# Substitutions in a minibinder against an archaeal cupin

The target is a cupin type-2 domain-containing protein from Archaea.

Target sequence: MFRPVLFMEPKSMLEIGEGLKEPFSPFEVCTLDDYHIIVVRFEGSYRRHRHNRDEFFYVLKGTLEIEMELEGGPEKRVLKEGQCAVVRKGVVHRTSSPDGAIIALAEHRAISYEFL

Starting minibinder: MIKVGDTFPSPFGTQRILEVEEPFEEDGEPRTRVVAVNKHDMLVTVILDENKEPVFIKWIPKN

In silico complex, binder last:
């Protein structure tokens, strides 16, 4: 008898994120072709870095600060619950959440992180 | 000093080493590449500097 898996059972990314104990330790929710969706608990600041591909952020809970080092100088964006953003490949950035957040990210499954 | 089975803190949380490669040099700096895994079975390649600090991480997709 043949039983292929044709779909992912529904999941709550928020519930997954709320169960994560260690900050910044990603949990892969699913894959979508060459991309994956991960959930991360943010507490405090993450190290400055850049990627070789674009990265999508979505705030499931709390608030996320994204500081970017752009040609015209540093810029900061604050993402609130339900907001999303893309940081383009090559842009040096740093993310933080002083009060904590649960973040979903979409990125290429082989994305690289160069820490600075 | 770095060996398979060791754990270390990283930008992706606590990682456990599965493989250690021979040290190499990058731009005149000593580097060590390891394969590691977090608590959620997510695999990465990590390049460590001479102080065992991660300077590069790349996902290893599982298929």
């Amino acid at each position: 008898m043949f039983r292929p898996v044709l779909f992912m059972e529904p999941k709550s990314m928020l519930e997954i994120g709320e169960g994560l104990k260690e900050p910044f330790s990603p949990f892969e929710v699913c894959t979508l072709d060459d991309y994956h969706i991960i959930v991360v608990r943010f507490e405090g600041s993450y190290r400055r870095h850049r990627h070789n591909r674009d990265e999508f952020f979505y705030v499931l809970k709390g608030t996320l600060e994204i500081e970017m080092e752009l040609e015209g100088g540093p810029e900061k964006r604050v993402l609130k619950e339900g907001q999303c953003a893309v940081v383009r490949k090559g842009v040096v950035h740093r993310t933080s959440s002083p009060d904590g957040a649960i973040i979903a990210l979409a990125e290429h499954r082989a994305i690289s992180y160069e820490f600075l | 000093m770095i060996k398979v089975g060791d754990t270390f803190p990283s930008p992706f949380g606590t990682q456990r080493i599965l493989e250690v490669e021979e040290p190499f040099e990058e731009d005149g700096e000593p580097r060590t590449r390891v394969v590691a895994v977090n608590k959620h079975d997510m695999l990465v390649t990590v390049i460590l500097d001479e102080n065992k600090e991660p300077v590069f991480i790349k996902w290893i997709p599982k298929n």

All structures and binding outcomes below are computed predictions, and none has been measured.

## The binder's sixth strand and nearby loops

Mutant 1 changes the starting binder from P to E at position 11, H to Q at 40, K to L at 58 and P to D at 61. It is predicted to bind much more weakly. In the starting design, P11 rests against the target's Y46 and F115, H40 against S25 and F27, K58 against A110 and S112, and P61 against R109. The mutant cannot be placed reliably on the target, so its contacts are unknown. Trading two rigid prolines for acids may loosen the loops, but no single substitution can be blamed.

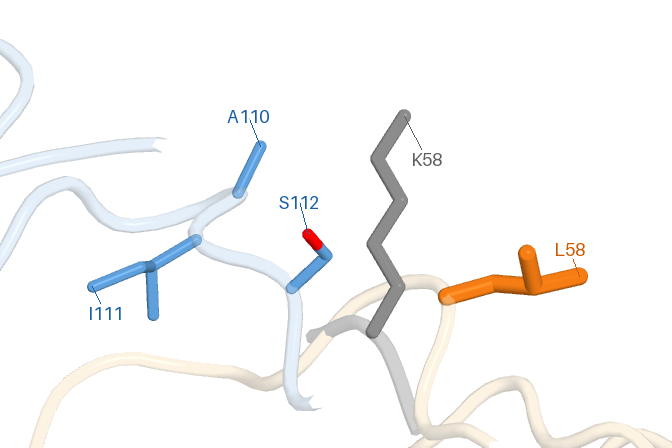
K to L at position 58, overlaid on the earlier design's pose near target A110, I111 and S112, with the old side chain gray, the new one orange and target residues blue. Here and below, any dashes link polar atoms that lie close in one sampled model; the text counts only contacts that most of the models share.

Mutant 2 combines F to Y at position 12, K to F at 39, M to P at 42 and K to M at 58. The set is computed to be highly unfavorable, and again no dependable pose emerges. Originally, the binder's F12 touches the target's P26, Y46 and Y113, K39 forms a salt bridge with E22, and M42 covers P26, F27 and E28. Phenylalanine cannot make that salt bridge, and proline tends to disrupt strands such as the one holding position 42. Either could contribute. The starting design remains the current lead.

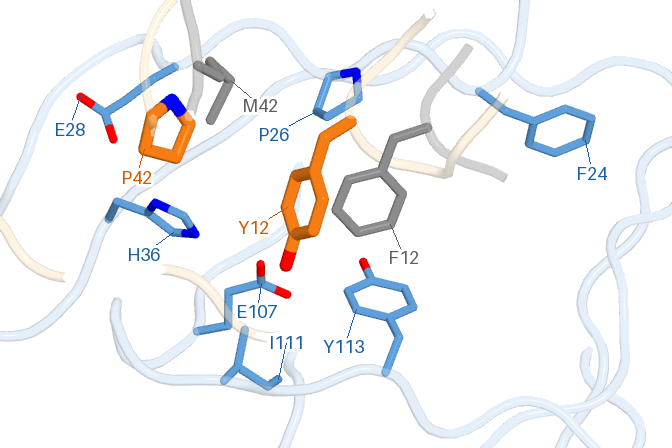
F to Y at position 12 and M to P at 42, with target residues including P26, E28 and Y113.

## The loops facing target R47 and P26

Mutant 3, P to A at position 54, is predicted to bind more tightly and becomes the current lead. This loop residue, just before the binder's sixth strand, makes a backbone hydrogen bond to the target's R47 both before and after. Elsewhere, the binder's F12 loses contact with target Y46. The contacts do not explain the gain, though removing the proline ring may let the backbone settle more comfortably.

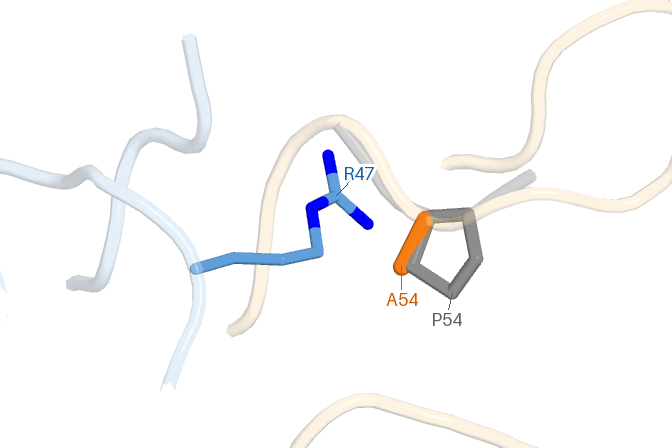
P to A at position 54, beside target R47.

In mutant 4, F to L at position 12 is predicted to stabilize the complex, and it is carried forward. Leucine packs against the target's P26 and Y113, as phenylalanine did. Around it, the binder's G13 regains a backbone hydrogen bond with target F24, and H40 now touches P26 and bonds to its backbone. Meanwhile, binder N38 loses its bond to S25, and W59 its contact with R109. A smaller hydrophobic group plausibly fills this spot while letting its neighbors close in.

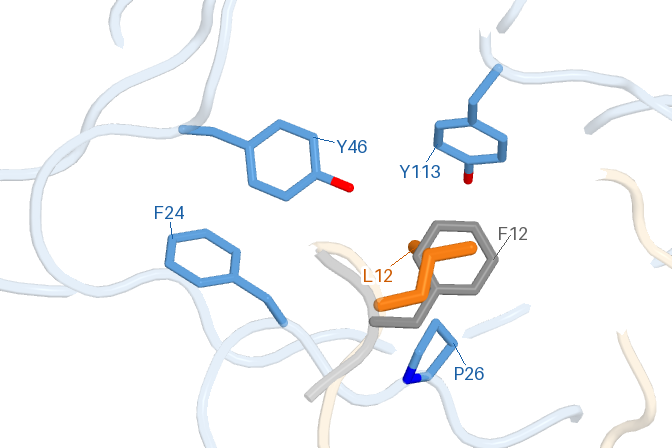
F to L at position 12, among target F24, P26, Y46 and Y113.

## Along the target's I111 to F115 segment

Mutant 5 carries P to A at position 11, I to V at 57, K to Y at 58 and I to P at 60. Together they are predicted to be very harmful. In the binder, A11 keeps the target's Y46 and F115 but no longer packs against R47, V57 preserves isoleucine's contacts, and Y58 loses A110. Position 60, which only grazed R109, now has no lasting contact. Binder H40 and W59 also lose their hold on target P26, despite a few new contacts elsewhere. Proline within the sixth strand is a reasonable suspect, but it is not tested alone.

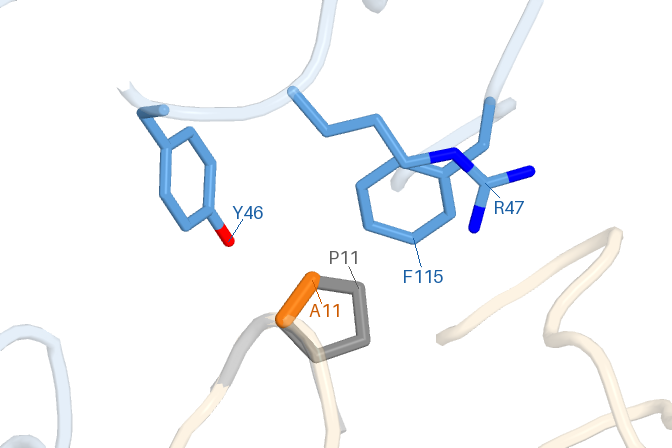
P to A at position 11, with target Y46, R47 and F115.

Mutant 6 brings L to A at position 12, M to H at 42, K to H at 58 and K to R at 62. Predicted binding is far weaker than for the current lead. The binder's A12 hardly reaches the target. H42 bonds to the backbone of target E28 but gives up methionine's packing on P26, F27 and I38. H58 adds a bond to the backbone of A110, while R62 loses a backbone bond to R109. Binder H40 also withdraws from S25 and P26. The new hydrogen bonds apparently cannot repay the lost packing, although the four effects cannot be separated.

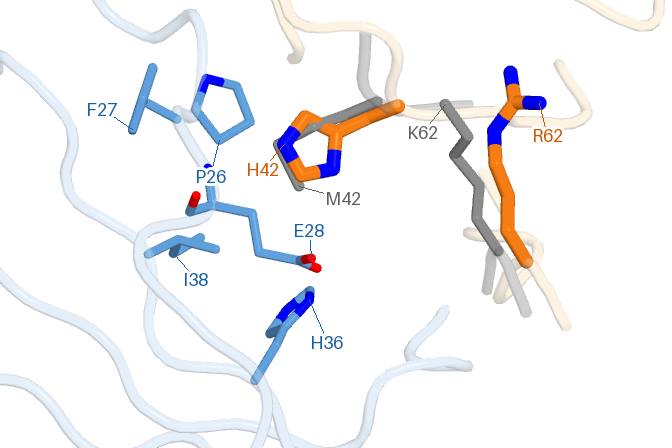
M to H at position 42 and K to R at 62, with target P26, F27, E28, H36 and I38.

Mutant 7, I to Y at position 57, is computed to be unfavorable. Like isoleucine, tyrosine pairs its backbone with the target's Y113 and packs against Y113 and F115. The losses lie elsewhere: binder A54 and V55 give up their backbone bonds to R47 and F115, and L12 leaves P26. The larger ring may push the neighboring backbone away from the target.

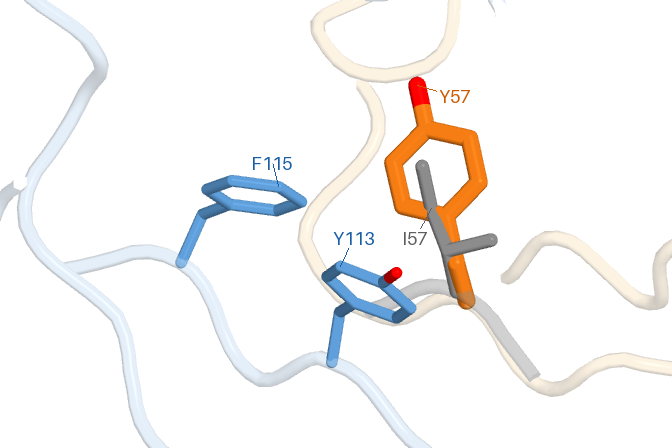
I to Y at position 57, against target Y113 and F115.

With I to W at position 57, mutant 8 is predicted to destabilize the complex severely. Its contacts with the target's Y113 and F115 are unchanged, so they do not account for the drop. Taken with tyrosine, the result suggests limited room here. Isoleucine's β-branched shape also suits a strand well.

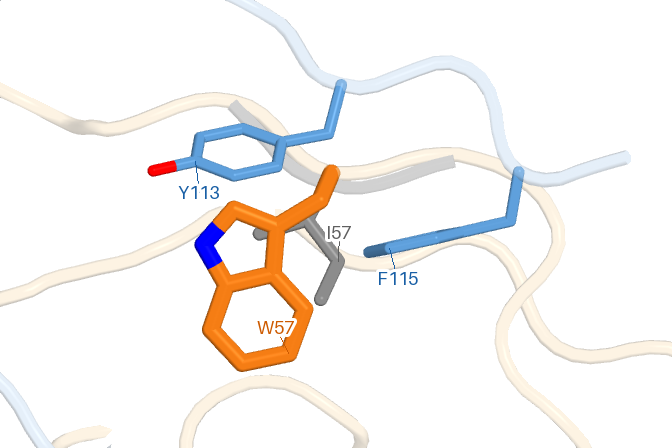
I to W at position 57, against target Y113 and F115.

Mutant 9, P to M at position 11, is predicted to bind more weakly. Methionine retains the backbone bond to the target's Y46 and the packing on Y46, R47 and F115. Since the partners are the same, the explanation may be that proline holds this binder loop in shape and a flexible side chain does not. Mutant 4 is still the current lead.

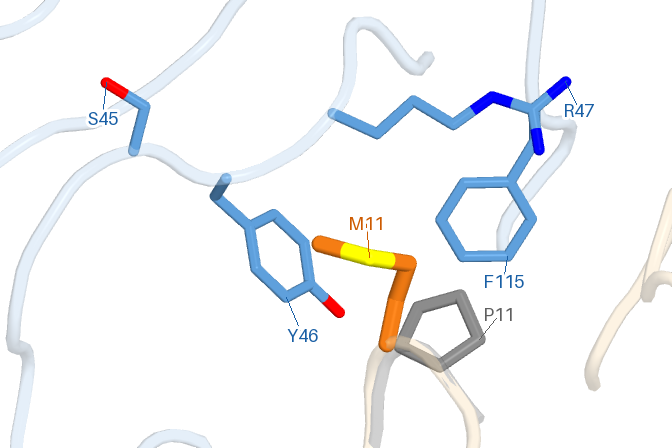
P to M at position 11, near target S45, Y46, R47 and F115.

## Around target H36 and the R109 loop

Mutant 10 has E to I at position 25, K to N at 39, K to E at 58 and W to Y at 59. The combination is predicted to be helpful, and all four substitutions enter the current lead. Binder position 25 has no persistent target contact in either form. N39 gives up the salt bridge with target E22, and E58 keeps S112 but loses A110. Y59 retains tryptophan's packing on P26 and H36 and its backbone pairing with I111. It gains packing on I111 while losing Y113 and a hydrogen bond to E107. The bond between binder G13 and target F24 also disappears.

With so many losses, the contacts offer no clear explanation. Tyrosine may fit better, or removing two lysines may ease repulsion near the target's R109, but neither idea is isolated.

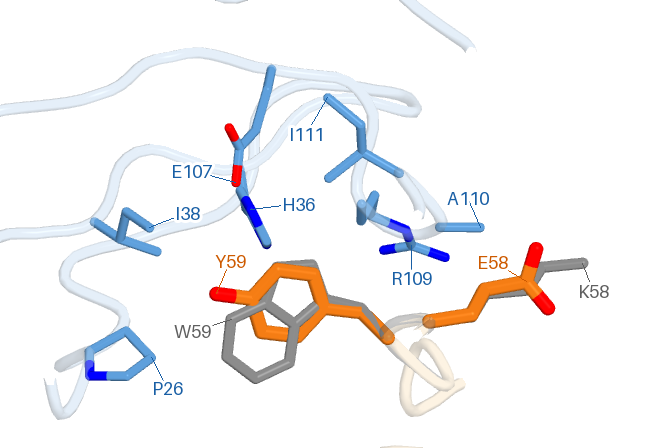
W to Y at position 59 and K to E at 58, with target residues including P26, H36, E107 and I111.

## The rim of the interface

Mutant 11, K to E at position 62, leaves predicted binding essentially unchanged and is not kept. In the current lead, this lysine near the binder's end only brushes the target's R109, whereas glutamate makes a backbone hydrogen bond to it. Such a bond at a probably mobile, exposed end seems worth little.

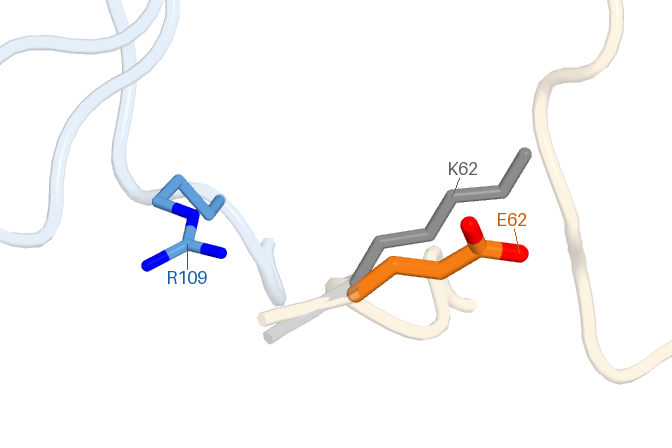
K to E at position 62, beside target R109.

E to D at position 53, in mutant 12, is predicted to be harmless but no improvement, so it is not adopted. The binder's glutamate just reaches the target's R47, and the shorter aspartate makes no regular contact. This loop side chain appears to contribute little.

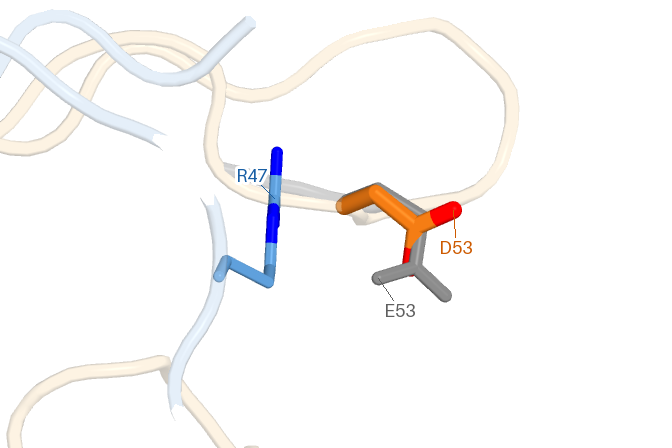
E to D at position 53, near target R47.

## The target's Y46 and S25 loops

Mutant 13, P to V at position 11, is predicted to destabilize the complex. Valine keeps the contacts with the target's Y46, R47 and F115, and binder A54 and I57 even gain packing on F115 and Y113. A compact hydrophobic group thus fails to replace proline, as the longer methionine did, which supports a role for the ring's shape or rigidity.

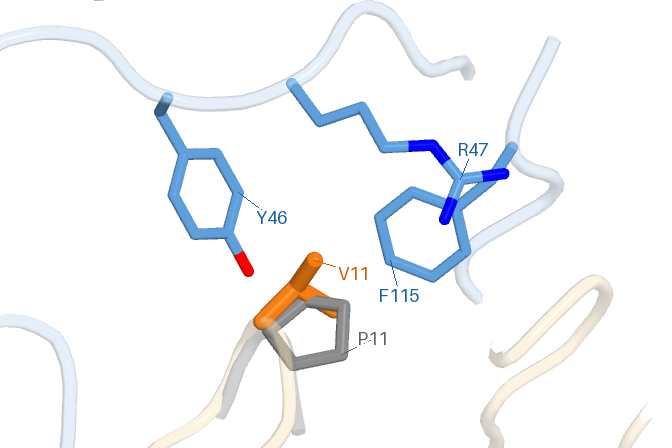
P to V at position 11, with target Y46, R47 and F115.

Mutant 14 makes the substitutions V to I at position 37, H to N at 40, K to L at 52 and V to H at 55. The net effect is computed to be neutral, and the current lead stands. Binder positions 37 and 52 stay clear of the target. N40 still packs on target P26 and F27 and bonds to the backbone of P26, while trading packing on S25 for a bond to its backbone. H55 preserves the pairing with F115, which uses only backbone atoms. These positions look tolerant, although opposing effects could cancel.

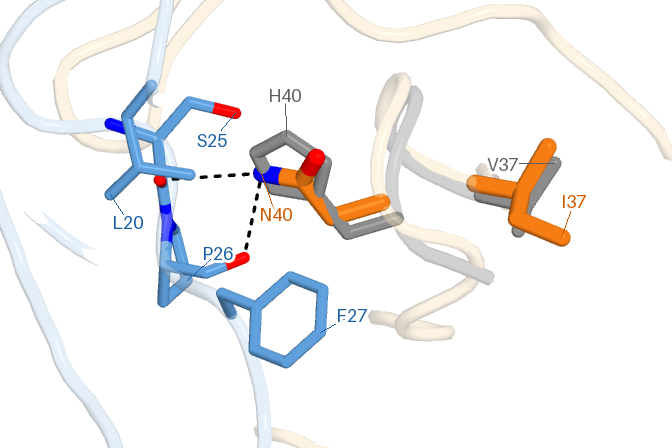
H to N at position 40 and V to I at 37, with target L20, S25, P26 and F27.

## Beside target F115 and S112

In mutant 15, A to L at position 54 is predicted to be harmful. Leucine keeps the backbone bond to the target's R47 and adds packing on F115. An extra contact need not be an advantage: the larger side chain may crowd the entry to the binder's sixth strand.

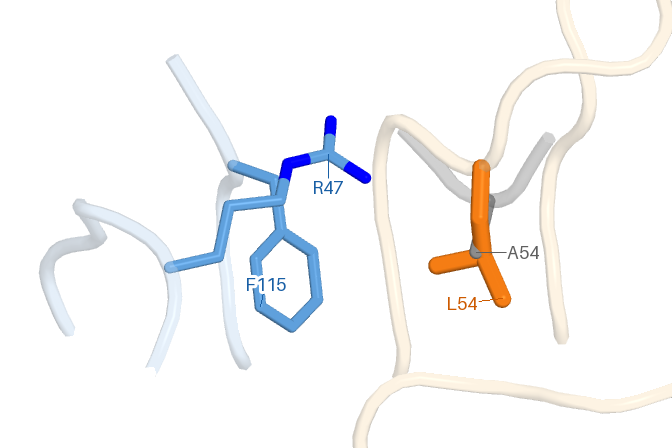
A to L at position 54, with target R47 and F115.

Mutant 16 joins P to F at position 11, L to F at 12, N to M at 39 and E to L at 58. It is predicted to bind much more weakly. The binder's F11 loses target F115, F12 keeps P26 and Y113, M39 packs on E22, and L58 adds A110. Binder H40 loses its bond to P26, though several contacts appear elsewhere. Replacing P11 and restoring F12 both run against earlier single-substitution results, so they are likely contributors.

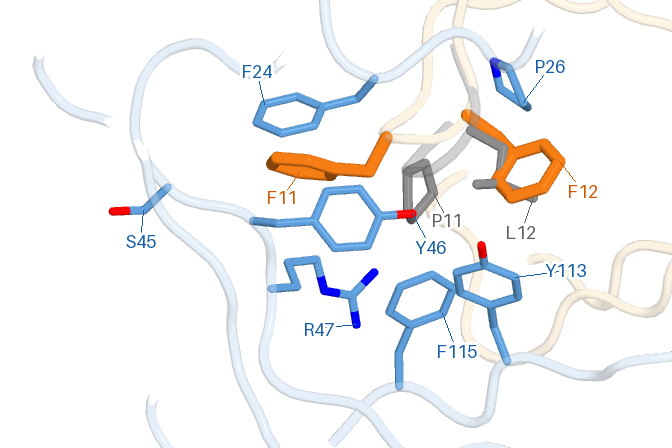
P to F at position 11 and L to F at 12, with target residues including P26, Y46, Y113 and F115.

Mutant 17, E to V at position 58, is predicted to bind about as tightly as the current lead and is not kept. Valine retains the target's S112 and adds A110. The negative charge therefore seems dispensable at this binder position, and the extra packing brings no evident benefit.

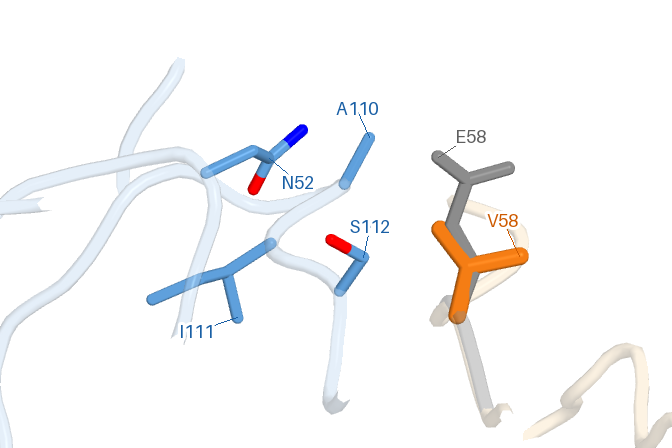
E to V at position 58, near target N52, A110, I111 and S112.

For mutant 18, A to H at position 54, the computed effect is unfavorable. Like leucine, histidine keeps the backbone bond to the target's R47 and reaches F115. Binder I57 also gains contact with Y113. A polar and a nonpolar replacement both fall behind alanine, which points to size as the problem.

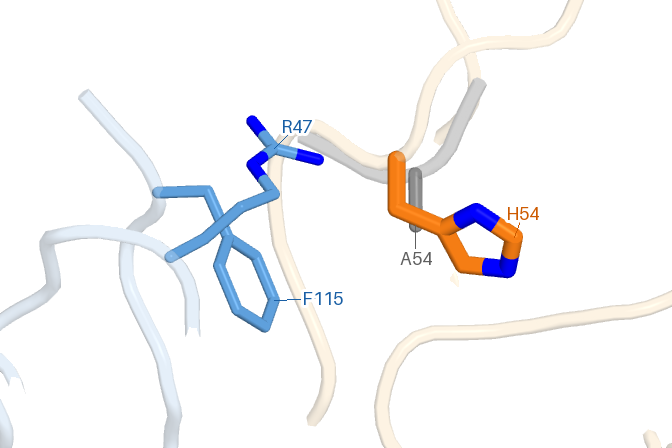
A to H at position 54, with target R47 and F115.

## The whole interface

The best design is mutant 10, which is predicted to bind far more tightly than the start and has a confidently modelled interface. It carries F to L at position 12, E to I at 25, K to N at 39, P to A at 54, K to E at 58 and W to Y at 59.

Final sequence: MIKVGDTFPSPLGTQRILEVEEPFIEDGEPRTRVVAVNNHDMLVTVILDENKEAVFIEYIPKN

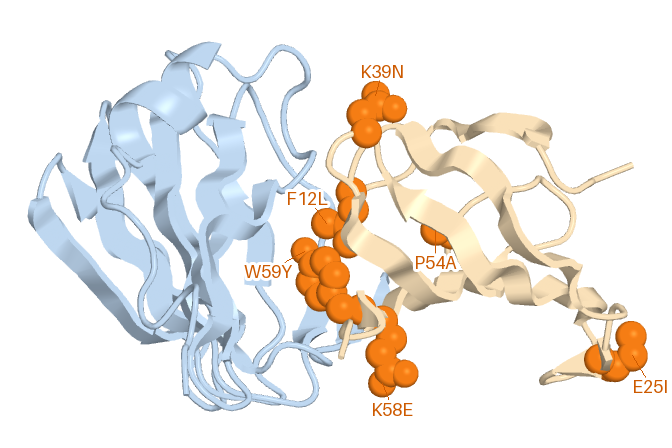
The final complex, with the target pale blue, the binder pale orange and side chains that differ from the start as orange spheres.

The predictions favor a binder strand whose positions 55, 57 and 59 pair through their backbones with the target's F115, Y113 and I111. Isoleucine suits position 57, and tyrosine works at 59, although it is tested only alongside other substitutions. Target P26 anchors a second cluster, covered by binder L12, M42 and Y59, with hydrogen bonds from N38 and H40. Here the models prefer a medium hydrophobic side chain at 12, are consistent with keeping methionine at 42, and appear to accept histidine or asparagine at 40. Beside target Y46 and R47, they favor proline at binder position 11 and a small alanine at 54.

Binder positions 53, 58 and 62 show some latitude. The predictions argue against large aromatics at 57, bulk at 54 and replacing P11, and more tentatively against proline in the contacting strands or loss of packing around target P26.